# Design review: a nanobody against a cyclophilin TM1367-like protein

The target is the cyclophilin TM1367-like domain-containing protein from Candidatus Bathyarchaeota archaeon.

Target sequence: MSMDEFEIKIVSEGEELGRFIVKRGFSPRVFHALSNLLPKVGVVSIGNTYVCLNIGLKMGVEKFATDASMGDVGYSPYFQGLVFFTSASSEECRLIRTALIGRMLTPVERLKSLKDGAVVSVLRC

Starting nanobody, numbered sequentially rather than by an antibody scheme: QLQLVESGGGLVQAGGSMRLSCAASRNIEDYSMGWHRQAPGKQRELVAKIILLLPNYADSVKGRFTISRDNTKNTVYLQMNSLKVEDTAVYYCAARPFSEAGYYWGQGTQVTVSS

Predicted starting complex, target first:
């Protein structure tokens, strides 16, 4: 594992749906927590500008983003989970209290095939 | 064990309005709340959902229906305007905690739109 970043994959029914990179520089506390937490099961919730995976991660964050771009990956203490922005987001990004943590390495649009209540695996690469 | 009780259904003329209510047995702040409907011989379909204060609507009801919530009363509402005969269905309140895959369902309330 790099001291500054690592990769995570999202798997549904044996199929990898996406990969993203988590960077210490965005949110050092979330970075550390994720490095020790995985693997986890994530429960899907679908917003207007995001796909969310509740992974049961309860923690405080250092800084909240006011905006997110397509392909940004965040943590929301509200959802106790990971947030994948499928389009540009400002109002939703703020309302769900997003701390940016990294970026998608694969097209985030592939996560749009997931449905509310779906269960996926979140695995360190 | 969340219990959901719908009310407000009934008979209405096409073009009319109706408001459905869903009372929850406990705080619903951390739930995705929604309304689904099932017409005779058809599958249950999502009508509207609300996460925080941000609604999503099925295309068939957009602009005519409004979902809202009052967390202080543990209640979710569906305001239905410009009703059409094809809106006739049993309407179910649905709730899902963000941490769970499963839904809690109400018993449903009949909405009948007559021409």
């Amino acid at each position: 594992m790099s001291m500054d970043e690592f990769e995570i994959k999202i798997v549904s029914e044996g199929e990898e749906l996406g990969r993203f990179i988590v960077k210490r520089g965005f949110s050092p506390r979330v970075f550390h927590a994720l490095s020790n937490l995985l693997p986890k099961v994530g429960v899907v919730s679908i917003g207007n500008t995001y796909v969310c995976l509740n992974i049961g991660l309860k923690m405080g964050v250092e800084k909240f983003a006011t905006d997110a771009s397509m392909g940004d990956v965040g943590y929301s203490p509200y959802f106790q989970g990971l947030v994948f922005f499928t389009s540009a987001s400002s109002e939703e990004c703020r309302l769900i209290r997003t701390a940016l943590i990294g970026r998608m390495l694969t097209p985030v649009e592939r996560l749009k095939s997931l449905k509310d209540g779906a269960v996926v695996s979140v695995l360190r690469c | 064990q969340l219990q959901l009780v719908e009310s407000g259904g009934g008979l209405v003329q096409a073009g009319g309005s109706m408001r459905l209510s869903c009372a929850a047995s406990r705080n619903i702040e951390d739930y995705s709340m929604g309304w689904h409907r099932q017409a005779p011989g058809k599958q249950r379909e999502l009508v509207a959902k609300i996460i925080l204060l941000l609604p999503n609507y099925a295309d068939s009801v957009k602009g005519r229906f409004t979902i809202s919530r009052d967390n202080t009363k543990n209640t979710v509402y569906l305001q239905m305007n410009s009703l059409k005969v094809e809106d006739t269905a049993v309407y179910y309140c649905a709730a899902r905690p963000f941490s769970e895959a499963g839904y809690y369902w109400g018993q449903g309330t009949q909405v009948t739109v007559s021409s």

Every structure and every effect on binding described here comes from computation, not from an experiment.

## 1. Leu52→Ala and Tyr103→Asp

Here's the takeaway for Leu52→Ala with Tyr103→Asp: predicted binding deteriorates sharply. In the starting design, Leu52 in CDR2 rests against the target's loop residue Tyr78 and helical Leu95 and Ile96, while Tyr103 in CDR3 grazes target Asp116.

The candidate has no reliable bound structure. Alanine may leave the hydrophobic patch uncovered, and aspartate may repel Asp116, but the effects cannot be separated. The starting design remains the current lead.

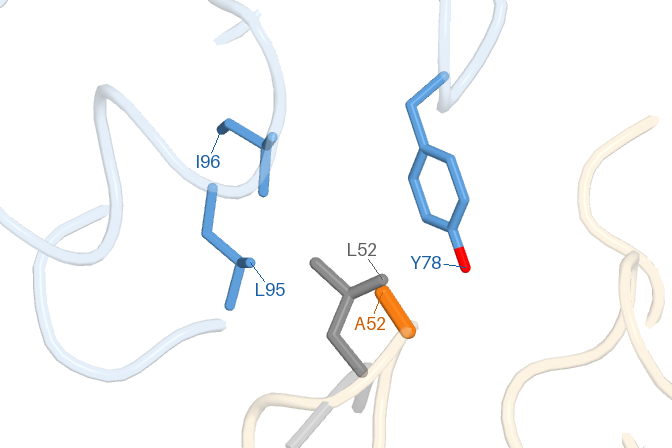
Leu52→Ala beside target Tyr78, Leu95 and Ile96, with the old side chain gray, the new one orange and target residues blue. Only one of the repeated predictions is pictured each time, with dashes for its possible hydrogen bonds; the description keeps to bonds found in a majority of the models.

## 2. Phe98→Leu

The Phe98→Leu variant's engagement with the target is predicted to remain about steady. Either side chain at this CDR3 position lies against the target's Tyr78 and Phe79, and binder Tyr103 gains hydrogen bonding to target Asp116. A smaller hydrophobic residue seems adequate in this setting, perhaps helped by that bonding, but it is not carried forward.

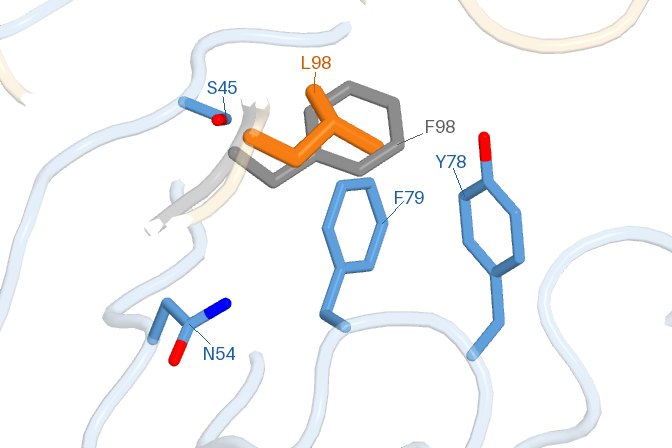
Phe98→Leu with target Ser45, Asn54, Tyr78 and Phe79.

## 3. Ser99→Thr and Ala101→Ile

Together, the Ser99→Thr and Ala101→Ile substitutions greatly reduce predicted affinity. Both original CDR3 residues skim the target's strands, Ser99 at Val43 and Asn54, and Ala101 at Val43, Gly117 and Val119. Their replacements branch close to the backbone and could crowd this surface, although the complex is too uncertain to show it. Neither is kept.

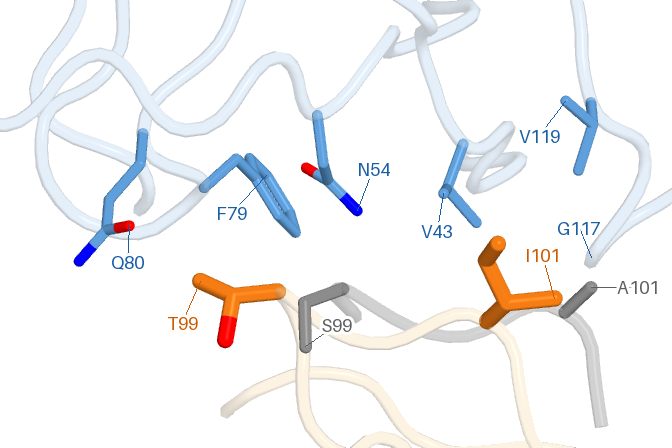
Ser99→Thr and Ala101→Ile with target Val43, Asn54, Phe79, Gln80, Gly117 and Val119.

## 4. Glu29→Asp, Arg96→Ser, Phe98→Leu and Ser99→Asp

Prediction: combining Glu29→Asp, Arg96→Ser, Phe98→Leu and Ser99→Asp in the binder severely weakens binding. In the current lead, Arg96 in CDR3 forms a salt bridge with target Asp116 and hydrogen-bonds to Ser45 and the Val44 backbone. The backbone of Glu29 in CDR1 bonds to target Tyr78.

No dependable binding arrangement emerges, and the set is dropped. Serine lacks arginine's reach and charge, making position 96 a plausible cause, but the other substitutions may contribute.

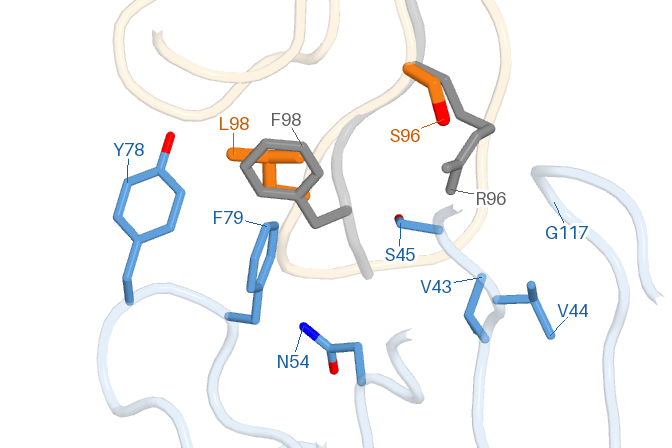
Arg96→Ser and Phe98→Leu, laid onto the earlier design's pose, near target Val44, Ser45, Tyr78, Phe79 and Gly117.

## 5. Ala101→Ile

For Ala101→Ile alone, modelled binding deteriorates steeply relative to the current lead. Alanine lightly touches target Val43, Gly117 and Val119, whereas the isoleucine candidate cannot be placed with confidence. This substitution is therefore damaging even without Ser99→Thr. Isoleucine suits a nonpolar patch chemically, so its bulk or shape is the likelier problem, and alanine stays.

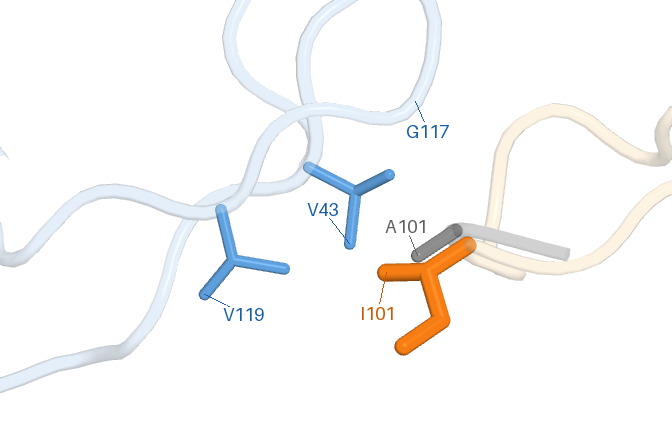
Ala101→Ile with target Val43, Gly117 and Val119.

## 6. Leu53→Glu

After Leu53→Glu, the binder is expected to hold the target more tightly than the current lead does. Neither residue at this CDR2 position makes a lasting contact with the target, so the contacts do not explain the gain. The candidate becomes the current lead, carrying Glu53 forward.

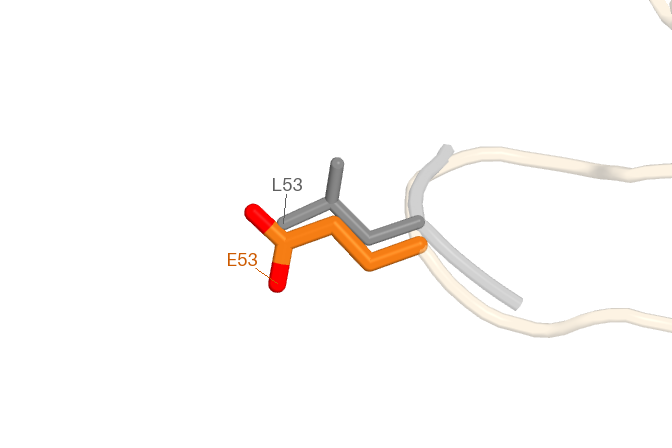
Leu53→Glu, with no target residue close enough to be drawn.

## 7. Asn56→Tyr

The takeaway for Asn56→Tyr is that computed binding deteriorates. Asn56 in CDR2 hydrogen-bonds to the target's Asn48, while tyrosine instead leans against the loop at Gly47 and Asn48. In this background, the ring's packing apparently does not repay the lost polar bond. The current lead keeps asparagine.

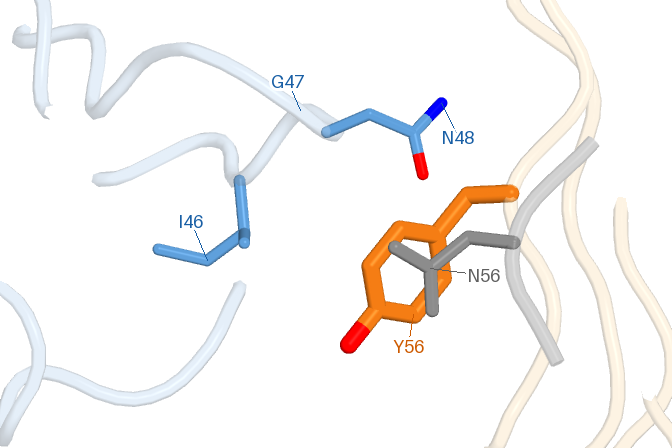
Asn56→Tyr with target Ile46, Gly47 and Asn48.

## 8. Ala101→Pro and Gly102→Ser

With Ala101→Pro and Gly102→Ser, engagement with the target is predicted to intensify. Proline settles onto target Val43, Gly117 and Val119, which alanine only brushes. Position 102 has no persistent target contact before or after.

Proline's compact ring may fit where isoleucine does not, and both substitutions could stiffen CDR3. Neither is tested alone, so the credit belongs to the pair, and both enter the current lead.

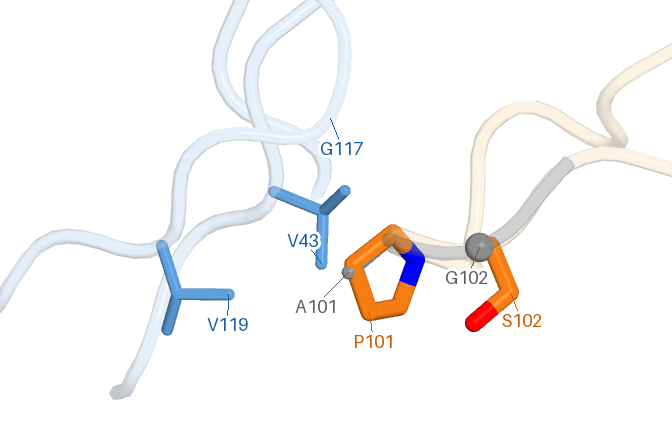
Ala101→Pro and Gly102→Ser with target Val43, Gly117 and Val119.

## 9. Ile51→Ala

The Ile51→Ala substitution strongly reduces modelled affinity. Ile51 in CDR2 sits against target Phe79, and alanine keeps no stable contact. Binder Leu52 picks up Phe79 but lets go of target Leu95, while binder Pro101 loses target Gly117. A new hydrogen bond from binder Tyr103 to target Asp116 does not compensate. Hydrophobic bulk here appears to support the surrounding packing, and Ile51 stays.

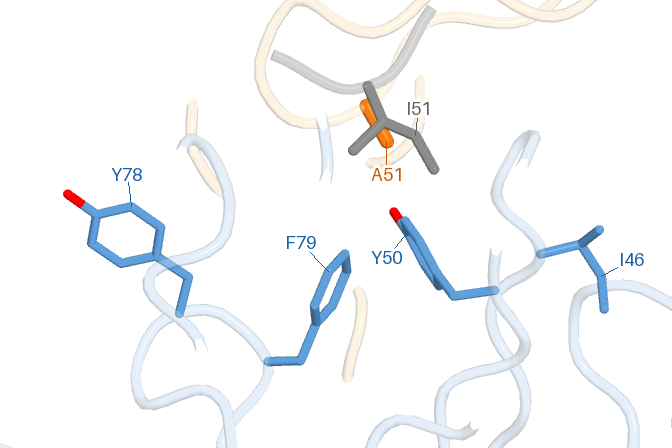
Ile51→Ala with target Ile46, Tyr50, Tyr78 and Phe79.

## 10. Ser32→Gln, Asn56→Tyr, Glu100→Val and Tyr103→Trp

Prediction: combining Ser32→Gln, Asn56→Tyr, Glu100→Val and Tyr103→Trp in the binder strengthens binding. In CDR1, the longer Gln32 hydrogen-bonds to target Ser45, where serine makes no consistent contact. Tyr56 again gives up the bond to target Asn48, but now covers Ile46 as well as Gly47 and Asn48. Like their predecessors, Val100 and Trp103 merely graze target Val43 and Asp116, respectively.

Elsewhere, binder Ile51 gains target Tyr78, and binder Arg96 loses target Gly117. Since Asn56→Tyr is unfavorable alone, its companions may either improve its fit or outweigh its cost. All four join the current lead.

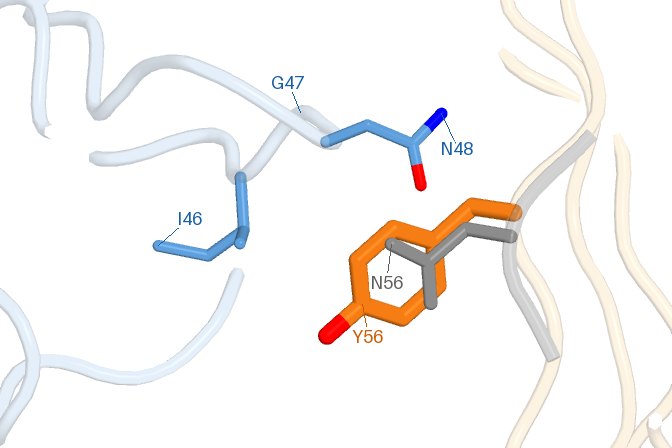
Asn56→Tyr in this combination, beside target Ile46, Gly47 and Asn48.

## 11. Tyr56→Val and Phe98→Trp

For Tyr56→Val with Phe98→Trp, predicted binding falls far below that of the current lead. The shorter valine retains target Gly47 and Asn48 but misses Ile46. Tryptophan meets target Ser45, Tyr78 and Phe79, as Phe98 now does, while binder Ile51 loses Tyr78. Reduced coverage at 56, extra bulk at 98 or both could be responsible, and the pair is set aside.

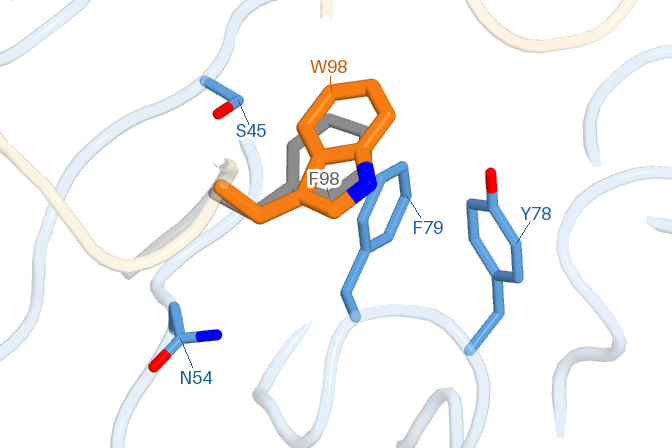
Phe98→Trp with target Ser45, Asn54, Tyr78 and Phe79.

## 12. Phe98→Leu

After Phe98→Leu, the binder is expected to hold the target much more loosely than the current lead does. Leucine keeps target Tyr78 and Phe79 but loses Ser45, and binder Gln32's hydrogen bond to Ser45 disappears too. Binder Leu52 loses target Ile96, and packing around target Asp116 rearranges.

The same substitution is roughly neutral in candidate 2. The phenyl ring may matter more now that it and Gln32 both meet Ser45, so a tolerated substitution needs retesting as its surroundings change. Phe98 stays.

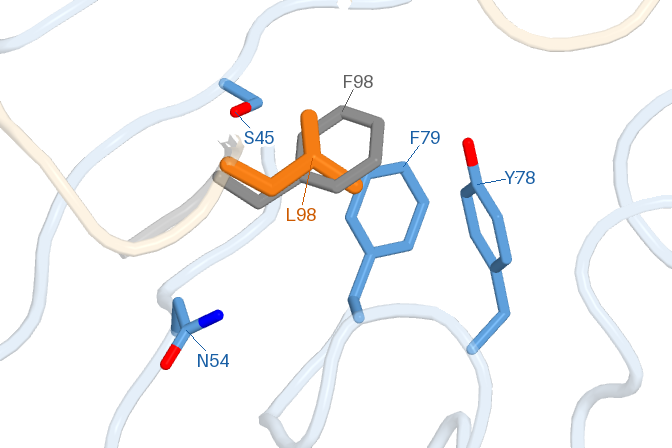
Phe98→Leu beside target Ser45, Asn54, Tyr78 and Phe79.

## 13. Leu52→Ile and Tyr56→Asn

Here's the takeaway for Leu52→Ile with Tyr56→Asn: modelled binding deteriorates. Isoleucine preserves leucine's contacts with target Tyr78, Leu95 and Ile96. Asparagine recovers the hydrogen bond to target Asn48 but surrenders the packing along Ile46 to Asn48, and binder Ile51 loses target Tyr78. Tyrosine may now be the better fit at 56, although altered branching at 52 could also explain the result. Neither substitution is kept.

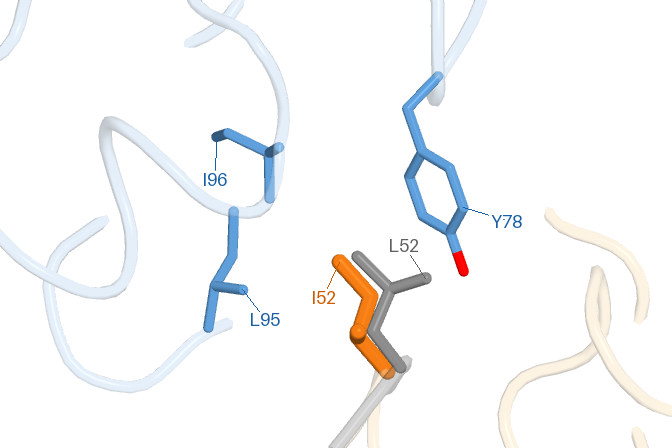
Leu52→Ile with target Tyr78, Leu95 and Ile96.

## 14. Arg96→Ala

The Arg96→Ala variant's engagement with the target is predicted to fade sharply. Alanine forfeits the salt bridge to target Asp116 and the hydrogen bonds to Ser45 and the Val44 backbone. The binder shifts, with its Pro101 leaving target Gly117 and Val119 and meeting Asn54. Arginine seems to anchor CDR3 against the strands, and it is retained.

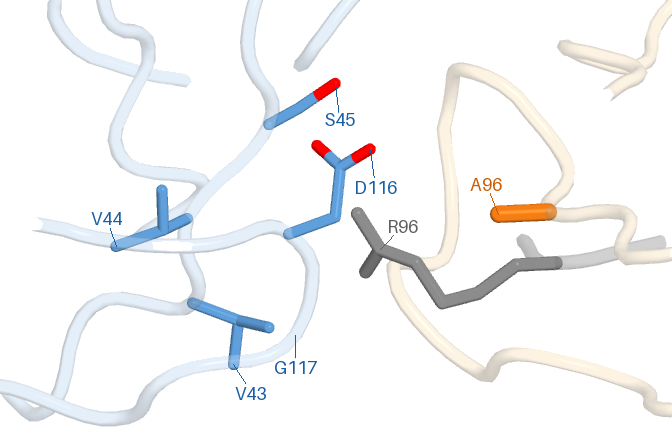
Arg96→Ala with target Val43, Val44, Ser45, Asp116 and Gly117.

## 15. Arg96→Trp

The Arg96→Trp substitution greatly reduces computed affinity. Tryptophan lies against target Val43 and Gly117 but reproduces none of arginine's polar bonds. Binder Pro101 again loses target Gly117 and Val119, and a new backbone hydrogen bond from binder Phe98 to target Asn54 is not enough. With both small and large replacements faring badly, arginine's charge and hydrogen bonding probably matter more than its volume. The current lead is unchanged.

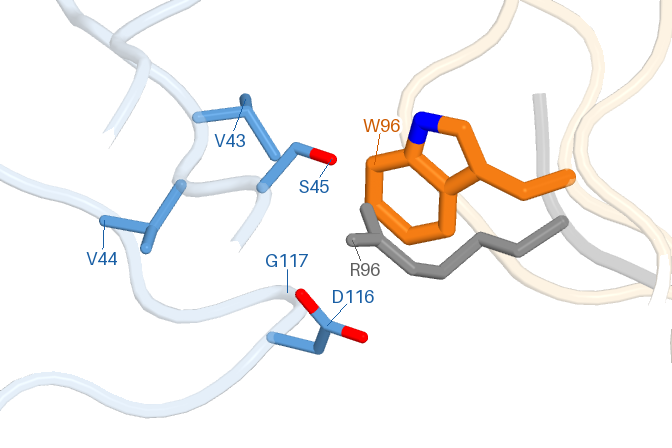
Arg96→Trp with target Val43, Val44, Ser45, Asp116 and Gly117.

## 16. Phe98→Trp

Prediction: Phe98→Trp alone in the binder severely weakens binding. The larger ring keeps target Ser45, Tyr78 and Phe79 and adds Asn54, but binder Pro101 loses target Val43. Accommodating tryptophan may disturb the rest of CDR3, so a wider footprint at one position need not help. This substitution could also account for much of the loss in candidate 11, and it is not adopted.

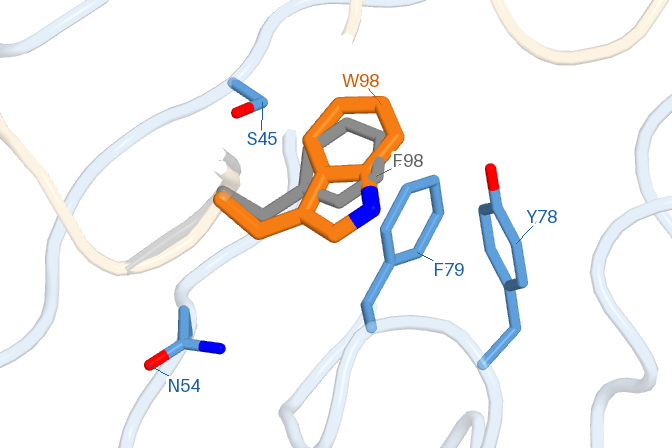
Phe98→Trp beside target Ser45, Asn54, Tyr78 and Phe79.

## 17. Gln32→Leu and Lys49→Tyr

For Gln32→Leu with Lys49→Tyr, predicted binding deteriorates greatly relative to the current lead. Lys49 in CDR2 normally forms a salt bridge with target Asp116 and hydrogen-bonds to the Ile46 backbone, while Gln32 bonds to target Ser45.

The candidate yields no trustworthy complex and is dropped. Leucine's side chain cannot hydrogen-bond and tyrosine has no positive charge, so lost polar pairing is a reasonable explanation, with each position's share unknown.

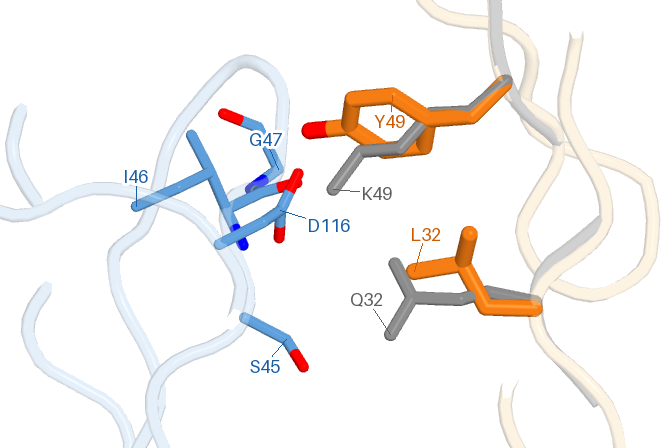
Gln32→Leu and Lys49→Tyr, laid onto the earlier design's pose, with target Ser45, Ile46, Gly47 and Asp116.

## 18. Ile51→Trp, Leu52→Phe, Ser99→Trp and Val100→Leu

After Ile51→Trp, Leu52→Phe, Ser99→Trp and Val100→Leu, the binder is expected to hold the target far more loosely than the current lead does. Trp51 keeps target Phe79 but loses Tyr78, and Phe52 keeps target Tyr78 but loses Leu95 and Ile96. Positions 99 and 100 still make only glancing contact.

Binder Phe98 gains target Asn54 and Gln80, while binder Pro101 loses target Val43. The aromatic rings may fit CDR2's hydrophobic site poorly, though no substitution is isolated. None is kept.

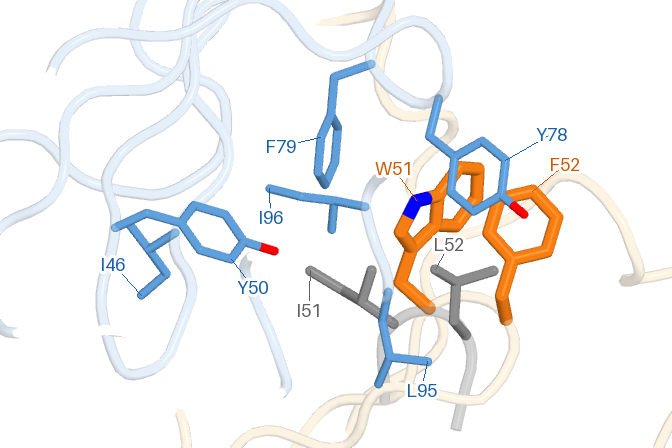
Ile51→Trp and Leu52→Phe with target Ile46, Tyr50, Tyr78, Phe79, Leu95 and Ile96.

## The resulting design and the target's preferences

Candidate 10 is the best overall, with a confidently modelled interface and far better predicted binding than the start. It carries Ser32→Gln, Leu53→Glu, Asn56→Tyr, Glu100→Val, Ala101→Pro, Gly102→Ser and Tyr103→Trp.

Final sequence: QLQLVESGGGLVQAGGSMRLSCAASRNIEDYQMGWHRQAPGKQRELVAKIILELPYYADSVKGRFTISRDNTKNTVYLQMNSLKVEDTAVYYCAARPFSVPSWYWGQGTQVTVSS

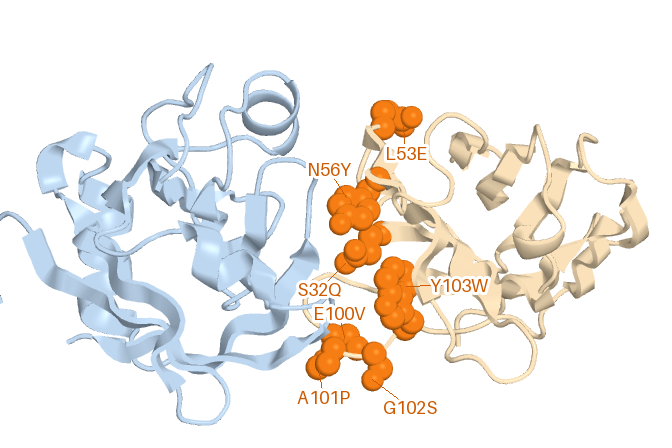
The whole final complex, with the target pale blue, the binder pale orange and side chains that differ from the start as orange spheres.

The predictions favor positive, hydrogen-bonding side chains facing target Asp116 and the strand from Val44 to Ile46. Binder Arg96 has the clearest support, with Lys49 sharing that role and neutral Gln32 bonding to target Ser45.

They also favor closely sized hydrophobic residues: binder Ile51, Leu52 and Phe98 around target Tyr78 and Phe79, with binder Leu52 and the unvaried Leu54 against the target's helix. Compact Pro101 appears to suit target Val43, Gly117 and Val119, and Tyr56 covers target Ile46 to Asn48, though both are favored only in combinations. Glu53 helps without an evident contact.

On these predictions, avoid removing the positive charges facing Asp116, shrinking Ile51, replacing Phe98 with leucine or tryptophan, or putting isoleucine at 101. Treat larger aromatics at 51 and 52 with caution, and judge each substitution in the design that will carry it.